# Shaping a Minibinder Against an N-Acetyltransferase Domain-Containing Protein

The target, an N-acetyltransferase domain-containing protein, had this sequence: MYPITAEAPGSAESRALIAALDAYQSTLYPAESNHLVDLADIPEDEMIFMVIRHQGEAVGCGAVMLNADGSGEIKRVYIDARHRGQRLGETLMAALEAAARSRGCHTLQLETGIHQHAAVKLYERCGYTHTAPFAPYQPDPLSVFMRKRVSDTAAVL

The starting design, a 90-residue minibinder, had this sequence: ELESAFEVYMRWQSMDLSSLEREFEEELRRAEEAETEQEFEVHLEAAQLFAGRGYKLSGGRDAERWERRLERAFEVEERAERRAEEEERR

Predicted complex (target, then binder):
């Protein structure tokens, strides 16, 4: 059983998990990293942080930064390698999307590296499509930008 | 028991460059010799993490050696992806 719960990013456990994720992501992109946002610096009403656990141990996490215009940015999605192959990434994304919708978010966006093939495949399976860079990102040949409308009212009738 | 990325991160905090090099080579070897997909992914990720940490700690003087180590880990990953694609085509 893999419960997924919203958690505070400022706790000691969450800071260590986020630090491990930041080290992992910056390892895969040893060229200059664009920016590392400390999630603990983001007001709680502007951010969702969720952790997926197995037998009490954190085995994955993800965050959404919420914008006033009804969009959100997914960040720091990670599943522990010991638990991959069980569709936990898709489950975590569904939870993040549901939480974002409950906060008034209608569109989720993300940036990832072009060599993050497994991540891009995950996002495509979750219904994300490729898009142009969104603020504050600038075009970058090493980056992939993706978007999904998560509103129930999708506006199409 | 297999080690998580978090456990690797906690261990590397106190490691010097020679220890990072030794751990990288061992983890990459274990990934190449892995018998299960889970073992492969865990050891490959650990190798990538140790190489990335070594790159950052080297401060540029040994950066080319550490970049080559990271490239080696990515080559191992690419070979595994090619094998998986070939098996899917069967």
């Amino acid at each position: 059983m893999y419960p997924i719960t919203a958690e505070a990013p400022g706790s000691a456990e969450s800071r260590a998990l986020i630090a491990a994720l930041d080290a992992y992501q910056s390892t895969l992109y040893p060229a200059e990293s664009n920016h590392l946002v400390d999630l603990a610096d983001i007001p709680e009403d502007e951010m969702i942080f969720m952790v997926i656990r197995h037998q009490g141990e954190a085995v994955g996490c993800g965050a959404v930064m919420l914008n006033a215009d009804g969009s959100g940015e997914i960040k720091r999605v990670y599943i522990d390698a010991r638990h991959r192959g069980q569709r936990l990434g898709e489950t975590l994304m569904a939870a993040l999307e549901a939480a974002a919708r409950s906060r008034g978010c209608h569109t989720l966006q993300l940036e990832t590296g072009i060599h993050q093939h497994a991540a891009v495949k995950l996002y495509e399976r979750c219904g994300y499509t490729h898009t142009a860079p969104f603020a504050p990102y600038q075009p970058d040949p090493l980056s992939v930008f993706m978007r999904k409308r998560v509103s129930d009212t999708a506006a199409v009738l | 028991e297999l080690e998580s990325a978090f456990e690797v991160y906690m261990r590397w905090q106190s490691m010097d460059l020679s220890s990072l090099e030794r751990e990288f080579e061992e983890e990459l070897r274990r990934a190449e010799e892995a018998e299960t997909e889970q073992e492969f992914e865990v050891h490959l990720e650990a190798a990538q993490l140790f190489a990335g940490r070594g790159y950052k700690l080297s401060g540029g003087r040994d950066a080319e050696r550490w970049e080559r180590r990271l490239e080696r880990a990515f080559e191992v990953e690419e070979r595994a992806e090619r094998r998986a694609e070939e098996e899917e085509r069967r």

The site on the target combined a largely nonpolar helical face, running from Ala16 past Tyr24 to Leu28, with a more polar loop bearing Tyr78, Asp80, Ala81, Arg82 and Arg84. The binder approached it mainly through helices 1 and 3.

Every structure and binding outcome described here was computed, not measured. Each design introduced one or two mutations into the current lead, the best binder up to that point, and was compared with it.

## The amino terminus and the target's helical face

The first design changed Glu1 to Gly, and its predicted affinity for the target was maintained. Neither residue made a lasting contact, so there was apparently little to lose. The starting design remained the current lead.

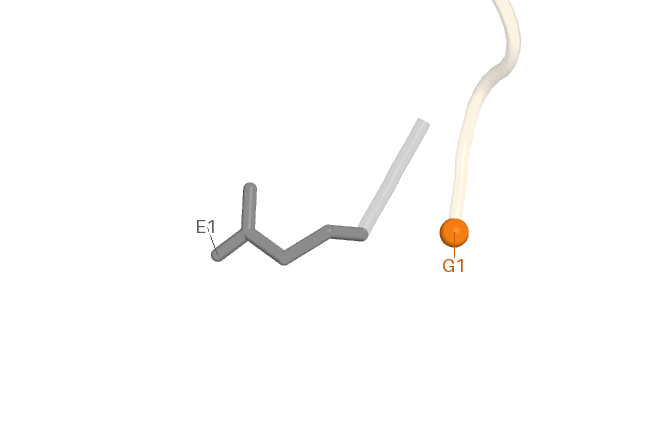
Binder Glu1 to Gly, with no target residue near enough to draw; close-ups show the old side chain in gray, the new one in orange and target residues in blue. Only one of the repeated predictions is pictured each time, with dashes for its possible hydrogen bonds; the text goes by what most predictions agree on, which may be fewer bonds.

Tyr9 to Glu in the binder was expected to lower affinity. Tyr9, in helix 1, had rested against target Ala19, Ala20 and Ala23, whereas the variant could not be placed reliably on the target. An alanine patch offers a carboxylate no compensation for lost water, which may explain the decline.

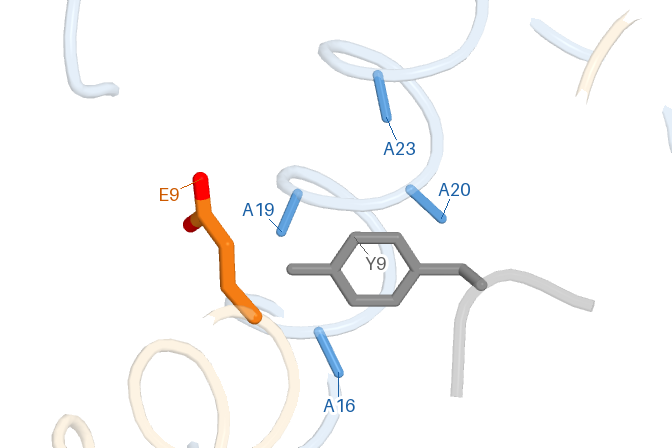
Binder Tyr9 to Glu, overlaid on the earlier design's pose, with target Ala16, Ala19, Ala20 and Ala23.

When the binder took on Tyr9 to Trp and Val42 to Ile, its modelled engagement was impaired. Tyr9 had covered the alanine patch, and Val42, in helix 3, had met target Ala81 and Arg82. The variant had no dependable binding orientation. Both replacements added bulk, so crowding was plausible, but neither could be blamed individually.

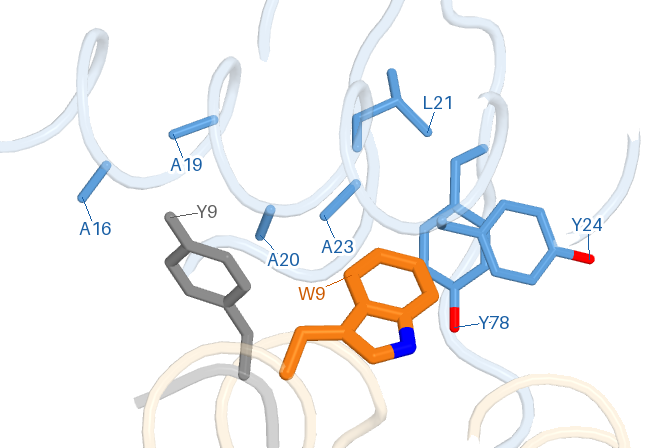
Binder Tyr9 to Trp, with target residues including Ala19, Ala20, Ala23 and Tyr24.

The computed grip of the Gln48 to Tyr variant loosened. Gln48, in helix 3, had only grazed target Thr27 and Leu28, and with tyrosine the binder's placement became uncertain. A rigid ring may have fitted poorly there.

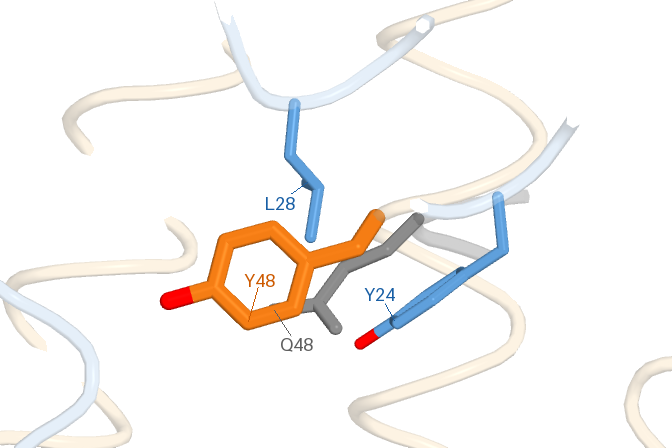
Binder Gln48 to Tyr, with target Tyr24 and Leu28.

## Around the target's Tyr78 to Arg84 loop

Predicted binding after Glu3 to Leu was about the same. Glu3, in the binder's opening loop, had brushed target Arg82, and leucine found no regular partner. That marginal contact seemed dispensable, and the mutation was not retained.

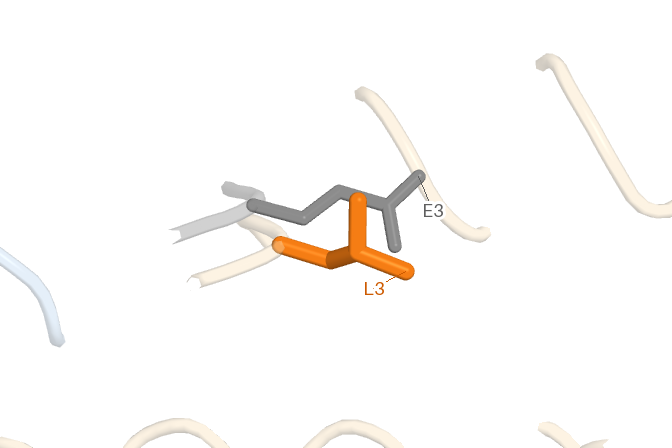
Binder Glu3 to Leu, with no target residue close enough to appear.

The Glu45 to Asp variant's computed affinity was roughly maintained. Glu45, in helix 3, had lain against target Tyr24 and Tyr78, forming a hydrogen bond to Tyr78 and a salt bridge to Arg84. The shorter aspartate kept the bridge and hydrogen-bonded to target Tyr24 instead, while binder Ala5 gained a backbone hydrogen bond to target Asp80. Either acid appeared to serve, and the current lead kept glutamate.

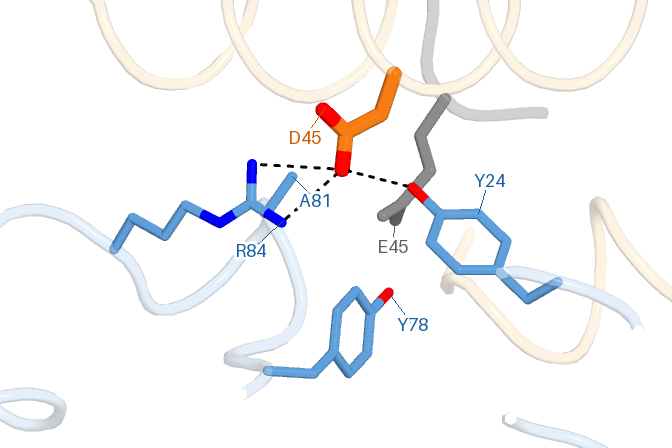
Binder Glu45 to Asp, with target Tyr24, Tyr78, Ala81 and Arg84.

Val42 to Met together with Glu45 to Thr was expected to lower affinity. Both original residues had engaged the target loop, and no trustworthy arrangement emerged without them. Threonine could not supply the salt bridge to target Arg84, a plausible cost, although the longer methionine may also have interfered.

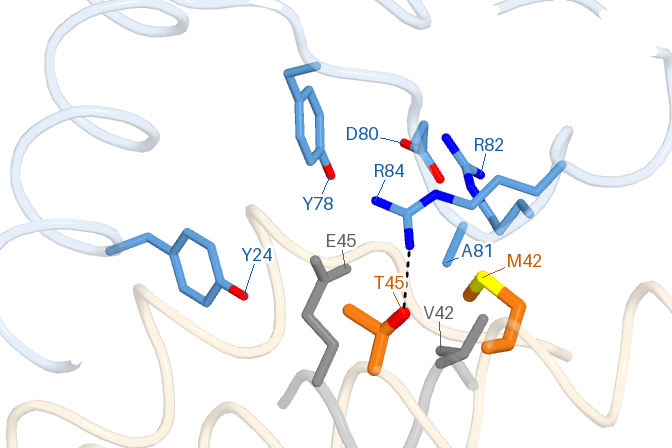
Binder Glu45 to Thr and Val42 to Met, with target residues including Tyr24, Tyr78, Arg82 and Arg84.

With Ser4 to Tyr, engagement was predicted to suffer. Ser4, in the opening loop, had lightly touched target Asp80 and Arg82, and the variant's position on the target was unresolved. There may have been too little room for an aromatic ring.

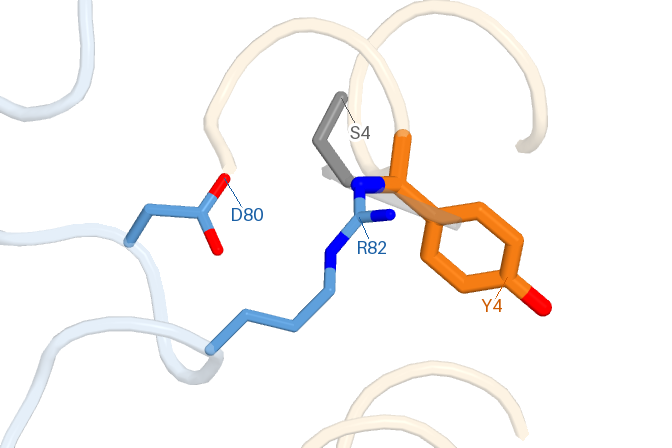
Binder Ser4 to Tyr, with target Asp80 and Arg82.

The modelled grip of the Ala5 to Val variant tightened. Ala5, in helix 1, had scarcely reached target Tyr78 and Asp80, whereas valine settled against Tyr78. Its branched, nonpolar side chain probably filled space beside the ring. This design became the current lead.

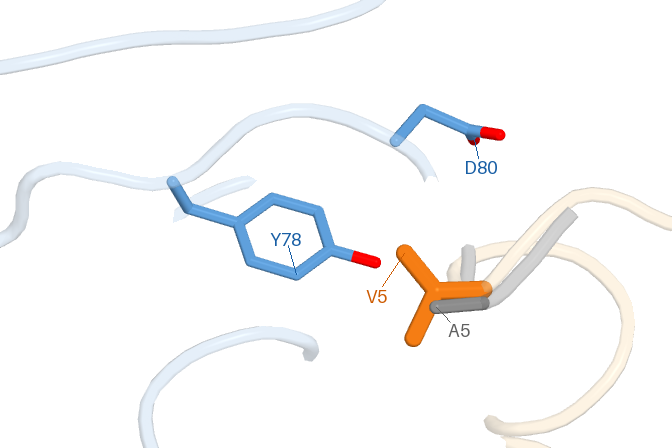
Binder Ala5 to Val, with target Tyr78 and Asp80.

Computed binding after Ser4 to Gly was weaker. In the current lead, Ser4 leaned on target Arg82, but glycine only skimmed that residue and Asp80. Binder Glu7 came near the like-charged target Glu57, and binder Glu81 lost a hydrogen bond to target His117. These costs, perhaps with added loop flexibility, seemed to outweigh a new backbone hydrogen bond from binder Leu2 to target Arg82 and new contact between binder Val5 and target Tyr24.

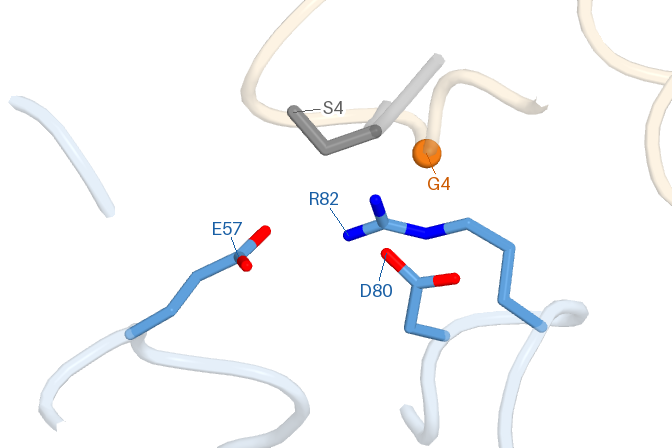
Binder Ser4 to Gly, with target Glu57, Asp80 and Arg82.

In the design combining Glu3 to Asp with Gln38 to Met, predicted affinity decreased. Asp3 lost the glancing contact with target Arg82. Met38, in helix 3, still lay against that arginine but lacked glutamine's hydrogen bond to its backbone, and binder Leu2 no longer packed there. A poorer hold on the arginine may have been responsible, though the mutations were not tested separately.

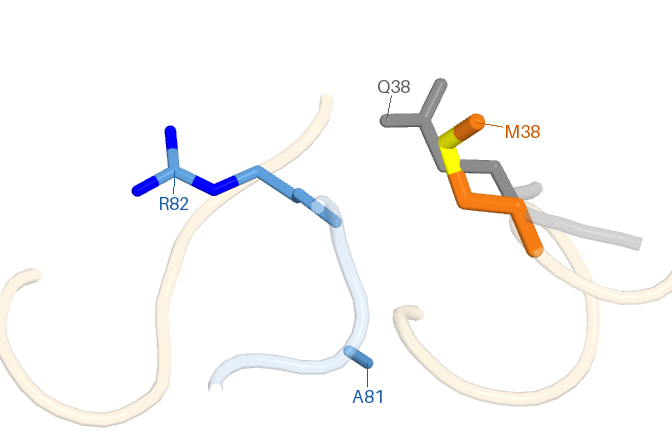
Binder Gln38 to Met, with target Ala81 and Arg82.

Ser4 to Glu was expected to lower affinity sharply. Serine had sat against target Arg82, whereas the variant yielded no reliable complex. Repulsion from target Glu57 and Asp80 may have outweighed any attraction to the arginine. Together, the tyrosine, glycine and glutamate results suggested a need for a small, neutral side chain.

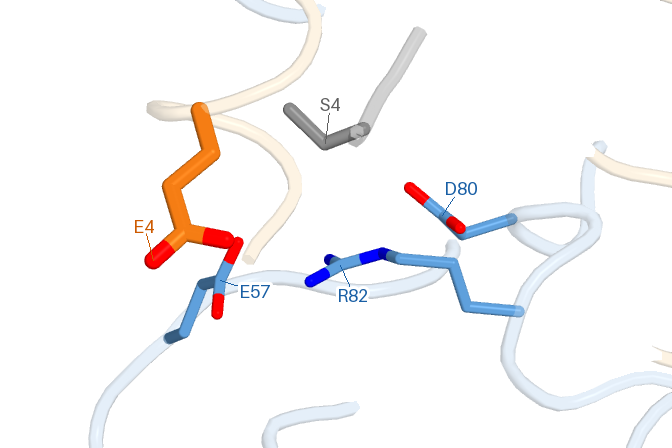
Binder Ser4 to Glu, overlaid on the earlier design's pose, with target Glu57, Asp80 and Arg82.

## The binder's helices across the site

When the binder took on Gln38 to Ile and Gln48 to Arg, its predicted engagement was enhanced. Ile38 gave up the backbone hydrogen bond to target Arg82 and only grazed the loop. Gln48 had rested on target Leu28 in the current lead, and the longer arginine reached Tyr24 as well.

Elsewhere, binder Val5 added contacts with target Ala20 and Tyr24, binder Glu7 formed a salt bridge with target Arg82, and binder Phe74 left target Leu28. Broader coverage of the helical face may have helped, but neither mutation could be credited alone. Both entered the current lead.

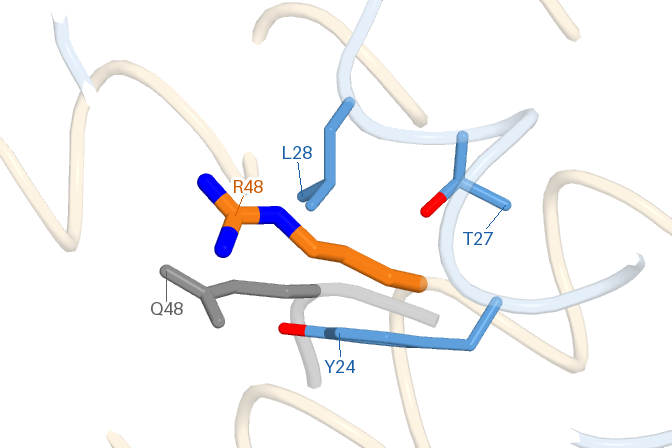
Binder Gln48 to Arg, with target Tyr24, Thr27 and Leu28.

The computed grip of the Trp12 to Leu variant tightened greatly. Trp12, in helix 1, had touched target Ala23, whereas leucine made no persistent contact, and binder Val5 lost its contact with target Tyr24. These changes did not explain the gain. Leu12 was carried forward in the current lead.

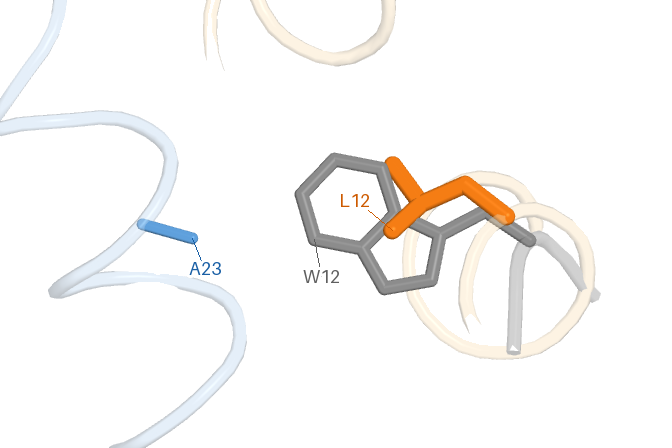
Binder Trp12 to Leu, with target Ala23.

Modelled binding after Ile38 to Leu was weaker. Leucine pressed against target Ala81 and Arg82, which isoleucine had merely brushed, and binder Phe74 regained target Leu28. The added contacts left the decline unexplained, and Ile38 stayed.

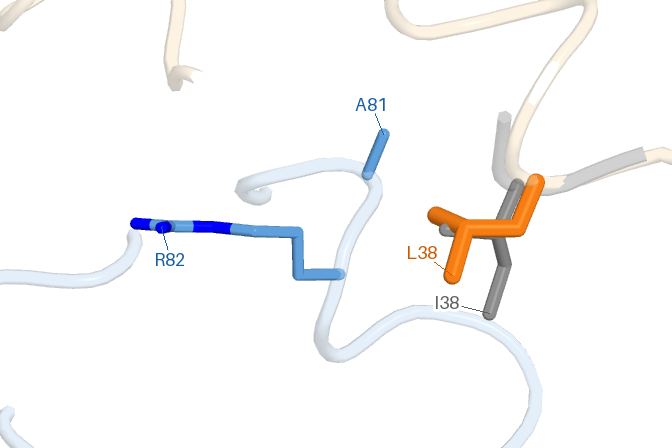
Binder Ile38 to Leu, with target Ala81 and Arg82.

The Arg48 to Leu variant's predicted affinity decreased steeply. Arginine had spanned target Tyr24, Thr27 and Leu28, but leucine reached only Tyr24. Binder Leu2 lost its backbone hydrogen bond to target Arg82, and binder Leu70 left target Thr27. Contact between binder Phe74 and target Leu28, and a salt bridge from binder Glu81 to target Lys121, did not compensate. Alongside the earlier tyrosine result, this suggested that position 48 suited a long, flexible side chain with a polar tip.

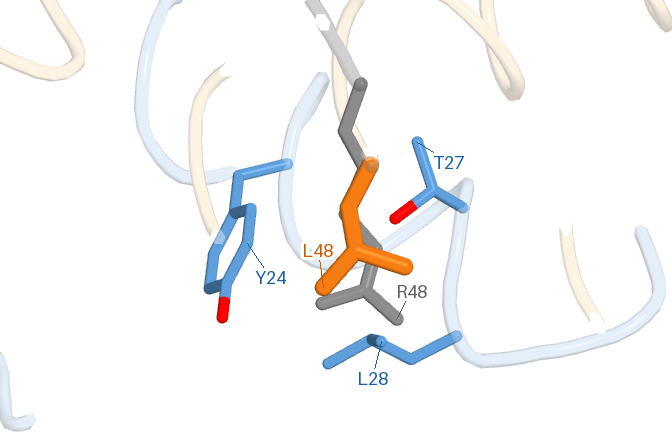
Binder Arg48 to Leu, with target Tyr24, Thr27 and Leu28.

Glu45 to Lys together with Glu81 to His was expected to lower affinity severely. Lys45 still met target Tyr24 but lost the hydrogen bond to Tyr78 and the salt bridge to Arg84. In helix 4, His81 packed against and hydrogen-bonded to target His117, which Glu81 had hardly reached. Binder Glu78 gained similar interactions with target His115, and binder Glu41 met target Ala81. Charge reversal beside target Arg84 was a plausible cause of the decline, although this design did not isolate it. Neither mutation was kept.

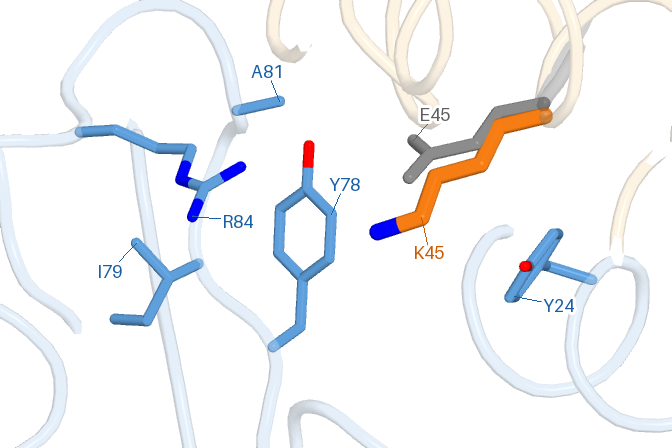
Binder Glu45 to Lys, with target Tyr24, Tyr78, Ile79, Ala81 and Arg84.

## The whole interface

The best design carried Ala5 to Val, Trp12 to Leu, Gln38 to Ile and Gln48 to Arg, and was predicted to bind far better than the starting design.

Its sequence was: ELESVFEVYMRLQSMDLSSLEREFEEELRRAEEAETEIEFEVHLEAARLFAGRGYKLSGGRDAERWERRLERAFEVEERAERRAEEEERR

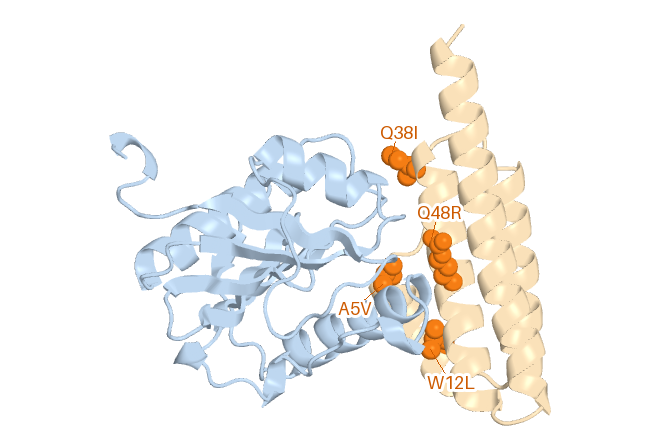
The final complex, with the target in pale blue, the binder in pale orange and side chains that differ from the start as orange spheres.

Along the target's helical face, the predictions favored nonpolar coverage: binder Phe6 on target Leu17 and Ala20, binder Tyr9 over the alanine patch, and binder Leu49 on target Ala23 and Tyr24. They preferred a compact, branched valine at binder position 5, against target Ala20 and Tyr78, and a long arginine at position 48, across target Tyr24, Thr27 and Leu28.

At the target loop, they favored an acid at binder position 45, which joined binder Glu41 in pairing with target Arg84, while binder Leu2 and Glu7 held target Arg82. Serine suited binder position 4. Leucine was preferred to tryptophan at position 12, and isoleucine to leucine at position 38, even though each made less contact. The changes to avoid in the binder were bulk, negative charge or glycine at position 4, an acid at 9, leucine or tyrosine at 48 and, more tentatively, loss of the acid at 45.